# Designing a minibinder for a PPOX class F420-dependent oxidoreductase

The target is a PPOX class F420-dependent oxidoreductase from unclassified Halobacteriales.

Target sequence: MAEDIPAQYHDLFDEPNFATFATKMPAGTPQQTVVWVDREERESVDRVLVNTERGRQKERNVQRDPLVGVCIIDPEDGYRYVSVRGRVEEVTAEGADDHADMLARQYMDVEEYPSREEEEGDRVVLRVEPLRVTGTESA

Starting binder: MSIREEVIKYLENLLPQVEKPVDIKLVSALLKLSKDPKRTLLFLKFNADQFSHVSEVMKEVSAYLNEKAIEDAQQ

Structure prediction before any mutation:
């Protein structure tokens, strides 16, 4: 039931664009935050990765209900976008510090994630399995 | 003075006044990004927002960049 990310949208995930990340609050209402994002290549279906601090609202939300949304609008063309309905299949600290460093290099041109010592929680990767992928471009 | 030049000047004036190591790192990084013409003020704002929780300085920087990104979009 996983659905791969069409190649025409790969650049939106691979360049340092900002994604809207939707999760469900305990009351069932959506929470949306702006996040750093990337794409993890897999043999069959790629994953969307979000890095956050354990204990943040979005992390608590996905632990309770793993259904999420990710949307990226092309910063150079507001009519071009990709929207992912997904499921967080894993929340892991494994490799999360290295992942945070890689994102910090892409988004901020720094060697390491800059606020590690100011954060009380561990960094974690939210690994999102895409269930449905839509966008404005047609093949 | 362009809005981008105002932002650069703000960050340059702020940098010697910040004391926490995290603030020095973040303000310095944002200053470098502000000088890259490929990076929009909105890009700077969203990056600052990621760190608005770490200090009062970053909360203020995030608010400042938000105002400037809005101002820039209205021109």
């Amino acid at each position: 039931m996983a659905e791969d990310i069409p190649a025409q949208y790969h650049d939106l995930f691979d360049e340092p664009n900002f994604a809207t990340f939707a999760t469900k609050m305990p009351a069932g209402t959506p929470q949306q935050t702006v996040v750093w994002v990337d794409r993890e290549e897999r043999e069959s279906v790629d994953r969307v990765l979000v890095n956050t601090e354990r204990g943040r609202q979005k992390e608590r939300n996905v632990q309770r209900d793993p259904l999420v949304g990710v949307c990226i609008i092309d910063p150079e063309d507001g009519y071009r976008y990709v929207s992912v309905r997904g499921r967080v299949e894993e929340v892991t600290a494994e490799g999360a510090d290295d992942h945070a460093d890689m994102l910090a290099r892409q988004y901020m041109d720094v060697e390491e994630y800059p606020s590690r010592e100011e954060e009380e929680g561990d960094r974690v990767v939210l690994r999102v399995e895409p269930l449905r992928v839509t966008g404005t471009e047609s093949a | 003075m362009s809005i981008r030049e105002e932002v650069i000047k703000y960050l340059e004036n702020l940098l010697p006044q910040v004391e926490k190591p995290v603030d020095i790192k973040l303000v310095s990084a944002l200053l470098k990004l502000s000088k890259d013409p490929k990076r929009t003020l909105l890009f700077l704002k969203f990056n600052a927002d990621q760190f608005s929780h770490v200090s009062e300085v970053m909360k203020e920087v995030s608010a400042y960049l938000n105002e400037k990104a809005i101002e820039d979009a209205q021109q």

All structures and binding outcomes here come from computation, not experimental measurement.

## Phenylalanine 43 to tyrosine, phenylalanine 46 to asparagine

What does added polarity do on the binder's third helix?

The modelled interface improves, and this mutant becomes the parent sequence. Both positions still touch target Phe18 but let go of target Pro16 and Val34. Tyr43, with its added hydroxyl, hydrogen-bonds to the backbone of target Tyr107, while binder Lys20 gains a salt bridge to target Glu118. These bonds may outweigh the lost packing, though neither change is tested alone.

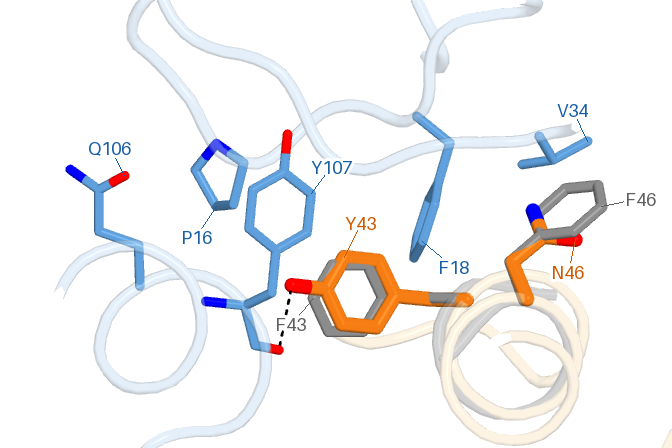
Phenylalanine 43 to tyrosine and phenylalanine 46 to asparagine, old side chains gray and new orange, with target Phe18 and Tyr107 in blue. In every panel, a dashed line is a polar contact in that particular model; the description keeps to bonds found in a majority of the models.

## Leucine 33 to phenylalanine, asparagine 47 to glutamine

How do larger side chains fare beside target Met108?

This mutant is a much poorer predicted binder. Phe33 still meets target Met108; Gln47 loses it but retains hydrogen bonds to target Trp36 and Tyr107. Binder Leu30 and Tyr43 also lose packing, suggesting crowding that new hydrogen bonds from binder His53 cannot offset.

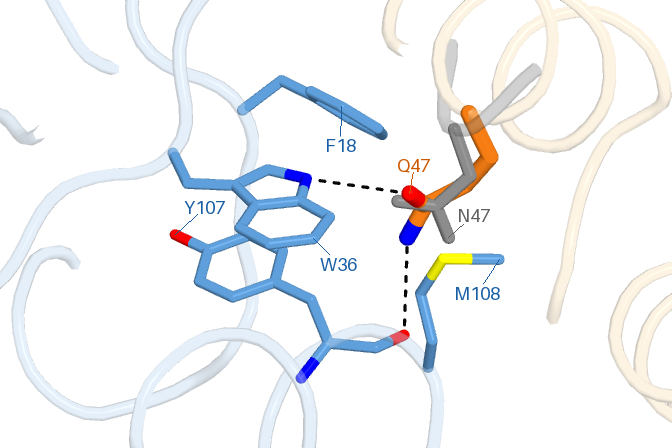
Asparagine 47 to glutamine, with target Trp36, Tyr107 and Met108.

## Lysine 20 to asparagine, histidine 53 to tryptophan

What follows from altering these loop residues?

Binding becomes far less likely, by the model, which finds no reliable placement. Removing Lys20's charge near target Glu118, or adding bulk where His53 grazes target Arg56 and Glu119, could be responsible.

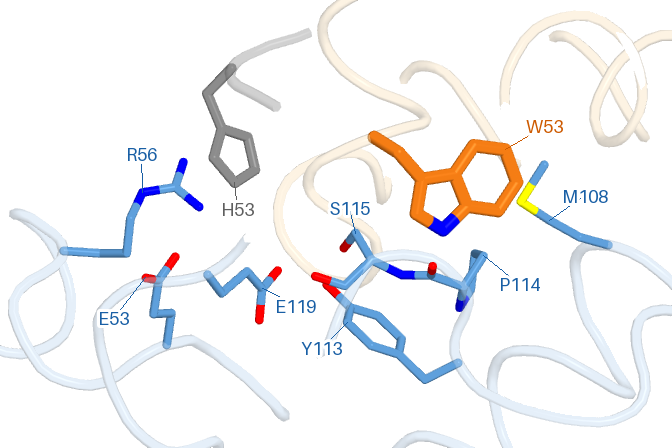
Histidine 53 to tryptophan, overlaid on the parent's pose, with target Arg56 and Glu119.

## Asparagine 46 to glutamine, histidine 53 to arginine

Do longer polar side chains suit these sites?

The pair is predicted to destabilize the complex greatly, leaving its arrangement uncertain. Glutamine might disturb Asn46's fit against target Phe18, or arginine might repel target Arg56.

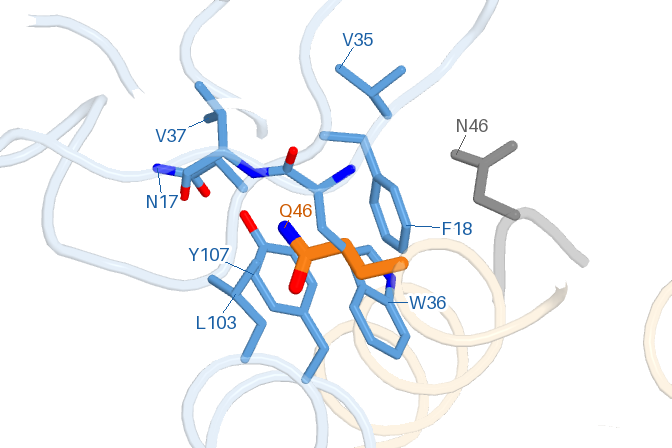
Asparagine 46 to glutamine, overlaid on the parent's pose, with target Phe18 and Trp36.

## Leucine 33 to lysine, phenylalanine 51 to methionine

Can flexible side chains serve around target Met108?

The mutant is a far poorer predicted binder, with no dependable orientation. Lysine puts a charge where Leu33 meets hydrophobic target Met108. Methionine removes a ring nestled among target Trp36, Met108, Tyr113, Pro114 and Ser115. Either could be costly.

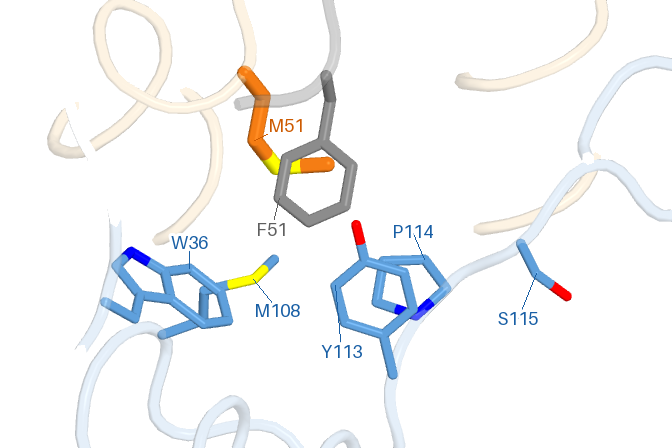
Phenylalanine 51 to methionine, with target Trp36, Met108 and Tyr113.

## Phenylalanine 51 to lysine, valine 54 to leucine

What if that pocket receives a charge and a nearby loop residue grows?

By the model, binding is much less likely, and no clear docking emerges. Val54 only brushes target Ser115 and Glu118, so burying lysine in Phe51's largely nonpolar pocket is the likelier, though unproven, cause.

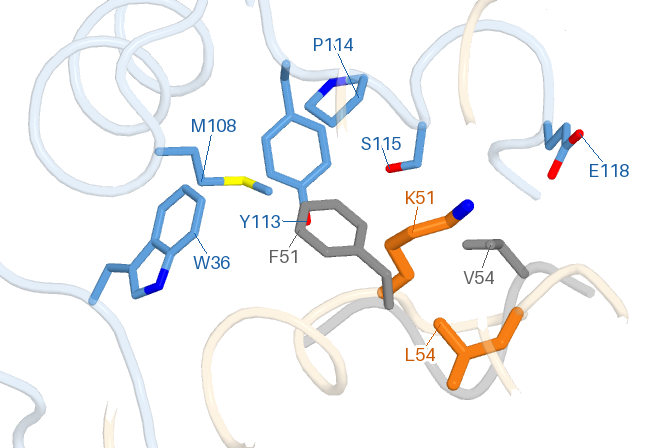
Phenylalanine 51 to lysine and valine 54 to leucine, with target Trp36 and Glu118.

## Valine 22 to lysine, arginine 39 to serine

What comes of moving a positive charge from a loop to the second helix?

The modelled interface deteriorates sharply. Val22 rests against target Ser115 and Glu118; Lys22 instead hydrogen-bonds to target Ser115's backbone and meets positively charged target Arg116. Ser39 loses faint contacts with target Pro16 and Gln106. Binder Asn47's bond to target Tyr107 also disappears, suggesting a wider disturbance.

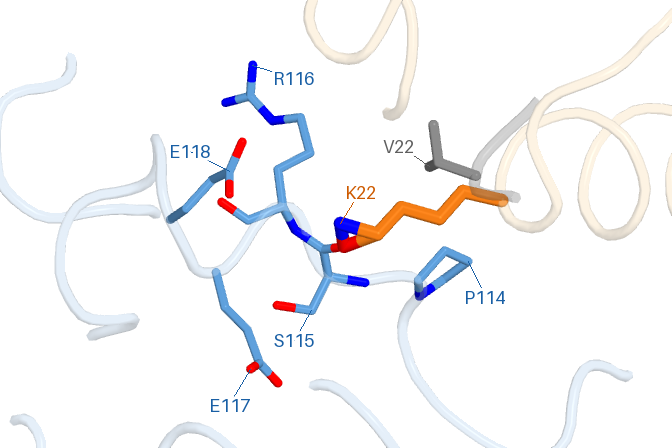
Valine 22 to lysine, with target Ser115, Arg116 and Glu118.

## Arginine 39 to glutamine, phenylalanine 51 to leucine

Can leucine stand in for the ring, alongside a neutral loop residue?

The result is a much poorer predicted binder. Leu51 keeps target Met108, Tyr113 and Pro114 but misses Trp36 and Ser115, probably underfilling the pocket. Gln39 makes no lasting contact, and binder Lys20 and Val22 lose theirs.

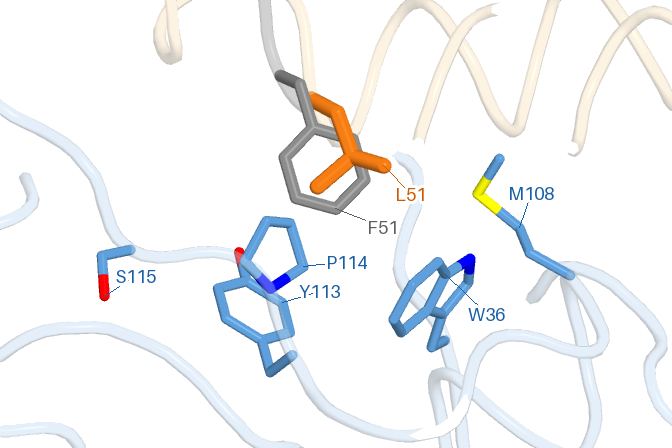
Phenylalanine 51 to leucine, with target Trp36, Met108 and Ser115.

## Isoleucine 3 to valine, leucine 41 to proline

Do changes away from the interface, in the first and third helices, matter?

They are predicted to stabilize the complex, and both join the parent sequence. Neither position steadily touches the target, before or after. Binder His53 now lies against target Arg56 and hydrogen-bonds to target Glu119, while binder Lys20 loses its salt bridge and Leu26 and Tyr43 shed some packing. Proline may adjust the third helix, but the contacts do not clearly explain the gain.

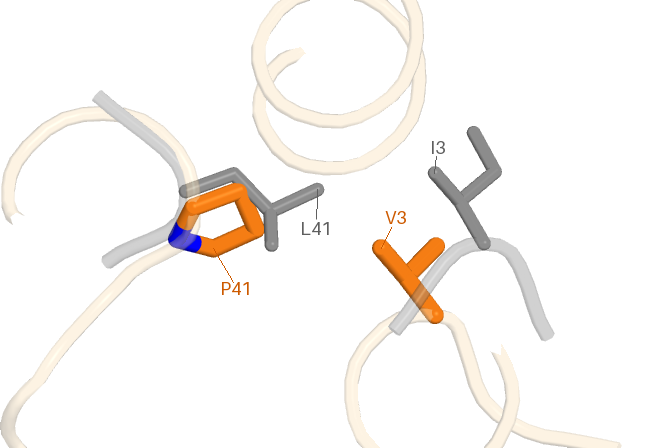
Isoleucine 3 to valine and leucine 41 to proline, with no target residue near enough to draw.

## Leucine 33 to valine, histidine 53 to glutamine

How does a smaller hydrophobic residue combine with a loop amide?

Predicted binding is essentially unchanged, so the parent sequence stays. Val33 still reaches target Met108, and Gln53 keeps target Arg56 while losing the bond to target Glu119. New packing between binder Lys32 and target Asp109 may compensate.

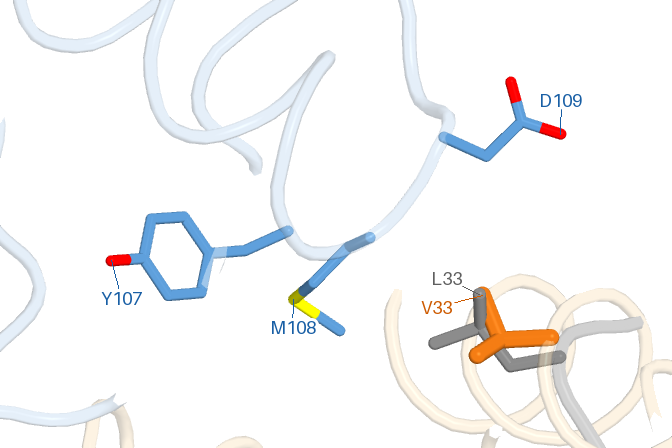
Leucine 33 to valine, with target Met108 and Asp109.

## Valine 22 to threonine, glutamine 50 to asparagine

What do an added hydroxyl and a shorter amide bring?

The modelled interface deteriorates. Thr22 preserves valine's packing and adds a hydrogen bond to target Glu118. Asn50, however, seems too short to maintain Gln50's bond to target Val34's backbone or its packing against target Trp36.

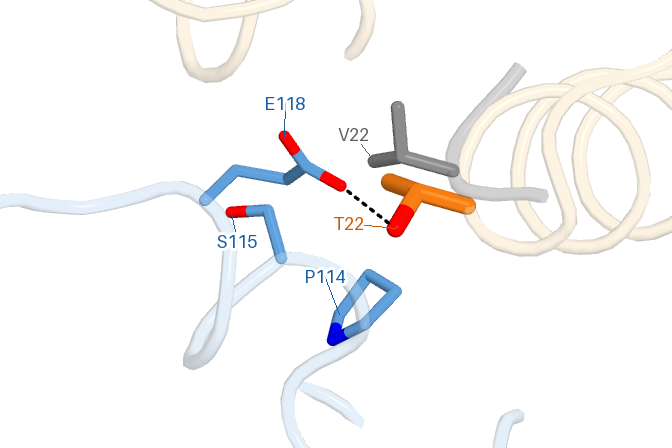
Valine 22 to threonine, with target Ser115 and Glu118.

## Alanine 29 to glycine, histidine 53 to leucine

How do a helical glycine and a nonpolar loop residue fare?

The model makes this mutant far less likely to bind. Gly29, like alanine, only skims target Met108 and Val110, but may loosen the second helix. Leu53 keeps target Arg56 and loses the bond to target Glu119. Gln53 loses that bond without a net penalty, so helix flexibility or leucine's nonpolar character may matter more.

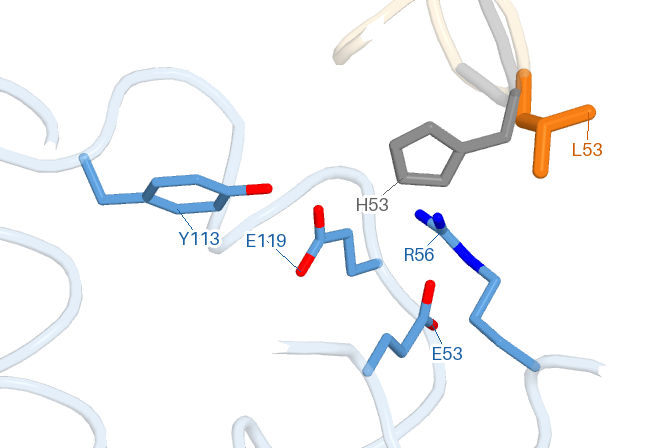
Histidine 53 to leucine, with target Arg56 and Glu119.

## Asparagine 46 to phenylalanine, asparagine 47 to arginine

What happens when the original ring returns beside an arginine?

The changes are predicted to destabilize the complex severely, and no trustworthy pose remains. The starting binder accommodates Phe46, so suspicion falls on arginine, which probably cannot reproduce Asn47's hydrogen bonds to target Trp36 and Tyr107.

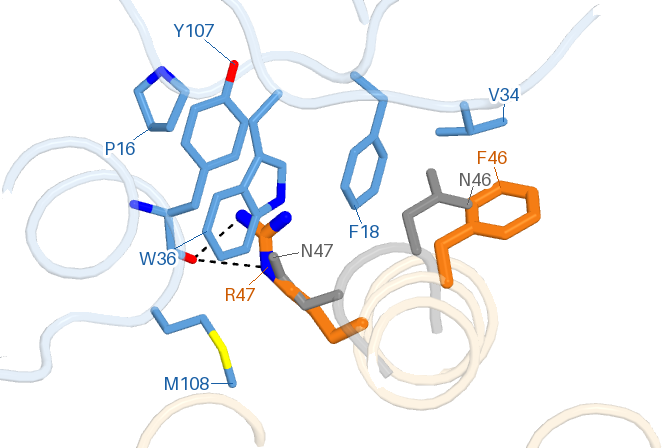
Asparagine 46 to phenylalanine and asparagine 47 to arginine, with target Phe18, Trp36 and Tyr107.

## Lysine 25 to histidine, leucine 33 to phenylalanine

Do rings suit the second helix?

This is a far poorer predicted binder, despite broader contact. Where Lys25 grazes target Pro114, His25 presses against it and target Val110. Phe33 extends beyond target Met108 to Tyr107 and Asp109, while binder His53 loses its packing against target Arg56. Both Phe33 mutants fare badly, hinting at excess bulk.

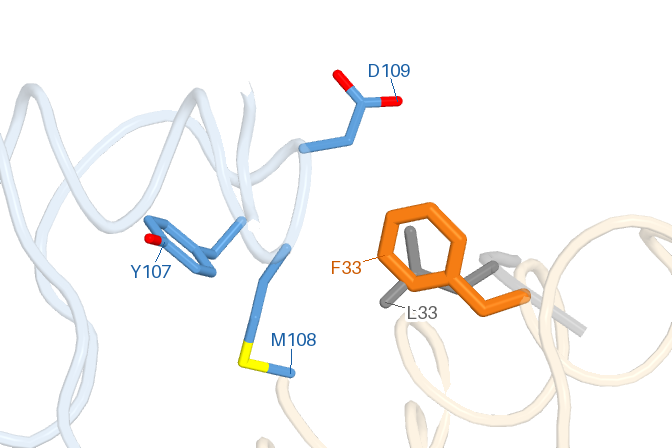
Leucine 33 to phenylalanine, with target Tyr107, Met108 and Asp109.

## Alanine 29 to methionine, lysine 32 to arginine

What does extra reach along that helix do?

The modelled interface deteriorates greatly. Met29 firms up alanine's slight contact with target Met108 and Val110, but binder Leu30 loses target Met108. Arg32 trades the salt bridge with target Asp109 for backbone hydrogen bonds to target Met108 and Asp109, possibly a poor exchange.

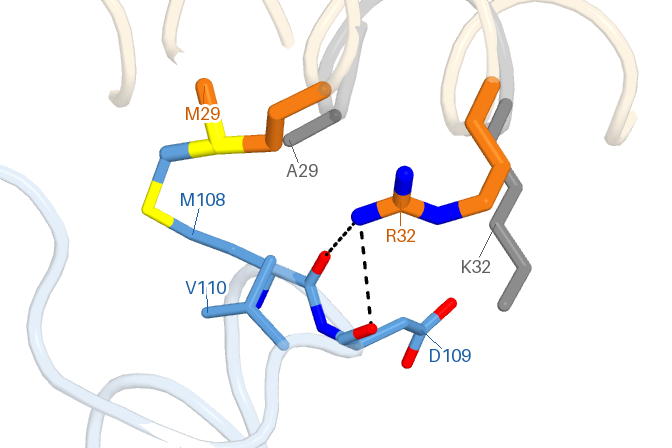
Alanine 29 to methionine and lysine 32 to arginine, with target Met108, Asp109 and Val110.

## Lysine 25 to leucine, arginine 39 to aspartate

What is the effect of replacing these peripheral positive charges?

Binding is much less likely, by the model. Leu25 gains packing against target Val110 and Pro114, Asp39 loses arginine's light touch on target Pro16, and binder His53 slips off target Arg56. The contacts alone do not explain so large a drop.

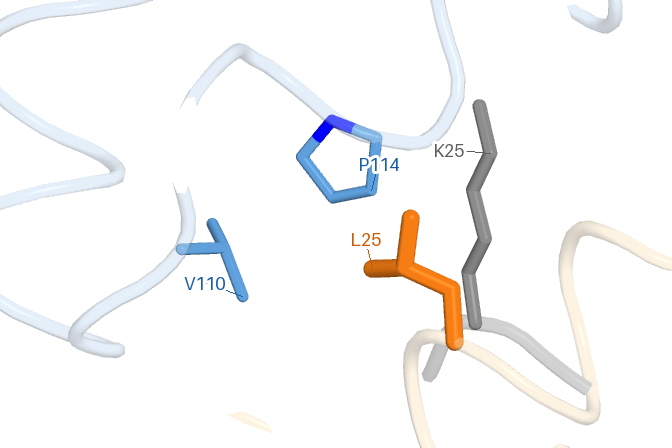
Lysine 25 to leucine, with target Val110 and Pro114.

## What this target wants from a binder

The best design carries isoleucine 3 to valine, leucine 41 to proline, phenylalanine 43 to tyrosine and phenylalanine 46 to asparagine. It is a far better predicted binder than the start, with a confidently modelled interface.

Final binder: MSVREEVIKYLENLLPQVEKPVDIKLVSALLKLSKDPKRTPLYLKNNADQFSHVSEVMKEVSAYLNEKAIEDAQQ

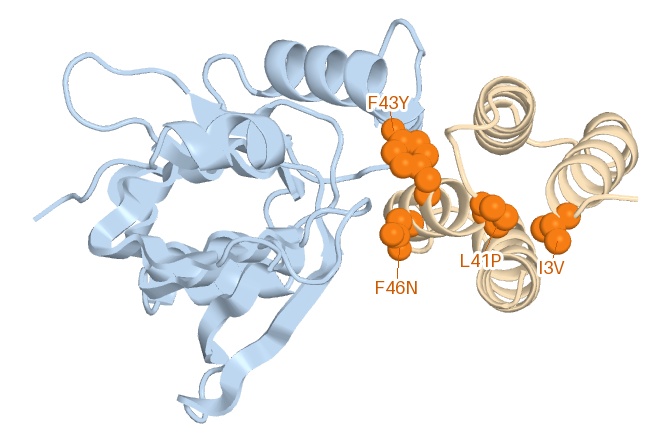
The final complex, target pale blue and binder pale orange, with changed side chains as orange spheres.

The predictions favor an interface centered on the binder's third helix. Aromatic Phe51 fills the pocket around target Trp36, Met108 and Tyr113. Compact Asn47 bonds to target Trp36 and the Tyr107 backbone, while longer Gln50 reaches target Val34's backbone. Tyr43 and Asn46 cover target Phe18, with the tyrosine also bonding to target Tyr107.

Around this core, the model favors modest hydrophobic side chains: Val22 by target Ser115 and Glu118, Leu26 on target Pro114, and Leu30 with leucine or valine 33 on target Met108. Lys32 pairs with target Asp109, and histidine or glutamine at binder position 53 suits target Arg56.

Because the changes come in pairs, single-position lessons remain inferences. The predictions argue against replacing Phe51, resizing the amides at 47 and 50, adding bulk at 33 or 53, and giving up Lys25, Ala29 or Arg39, even when the replacement makes more contact.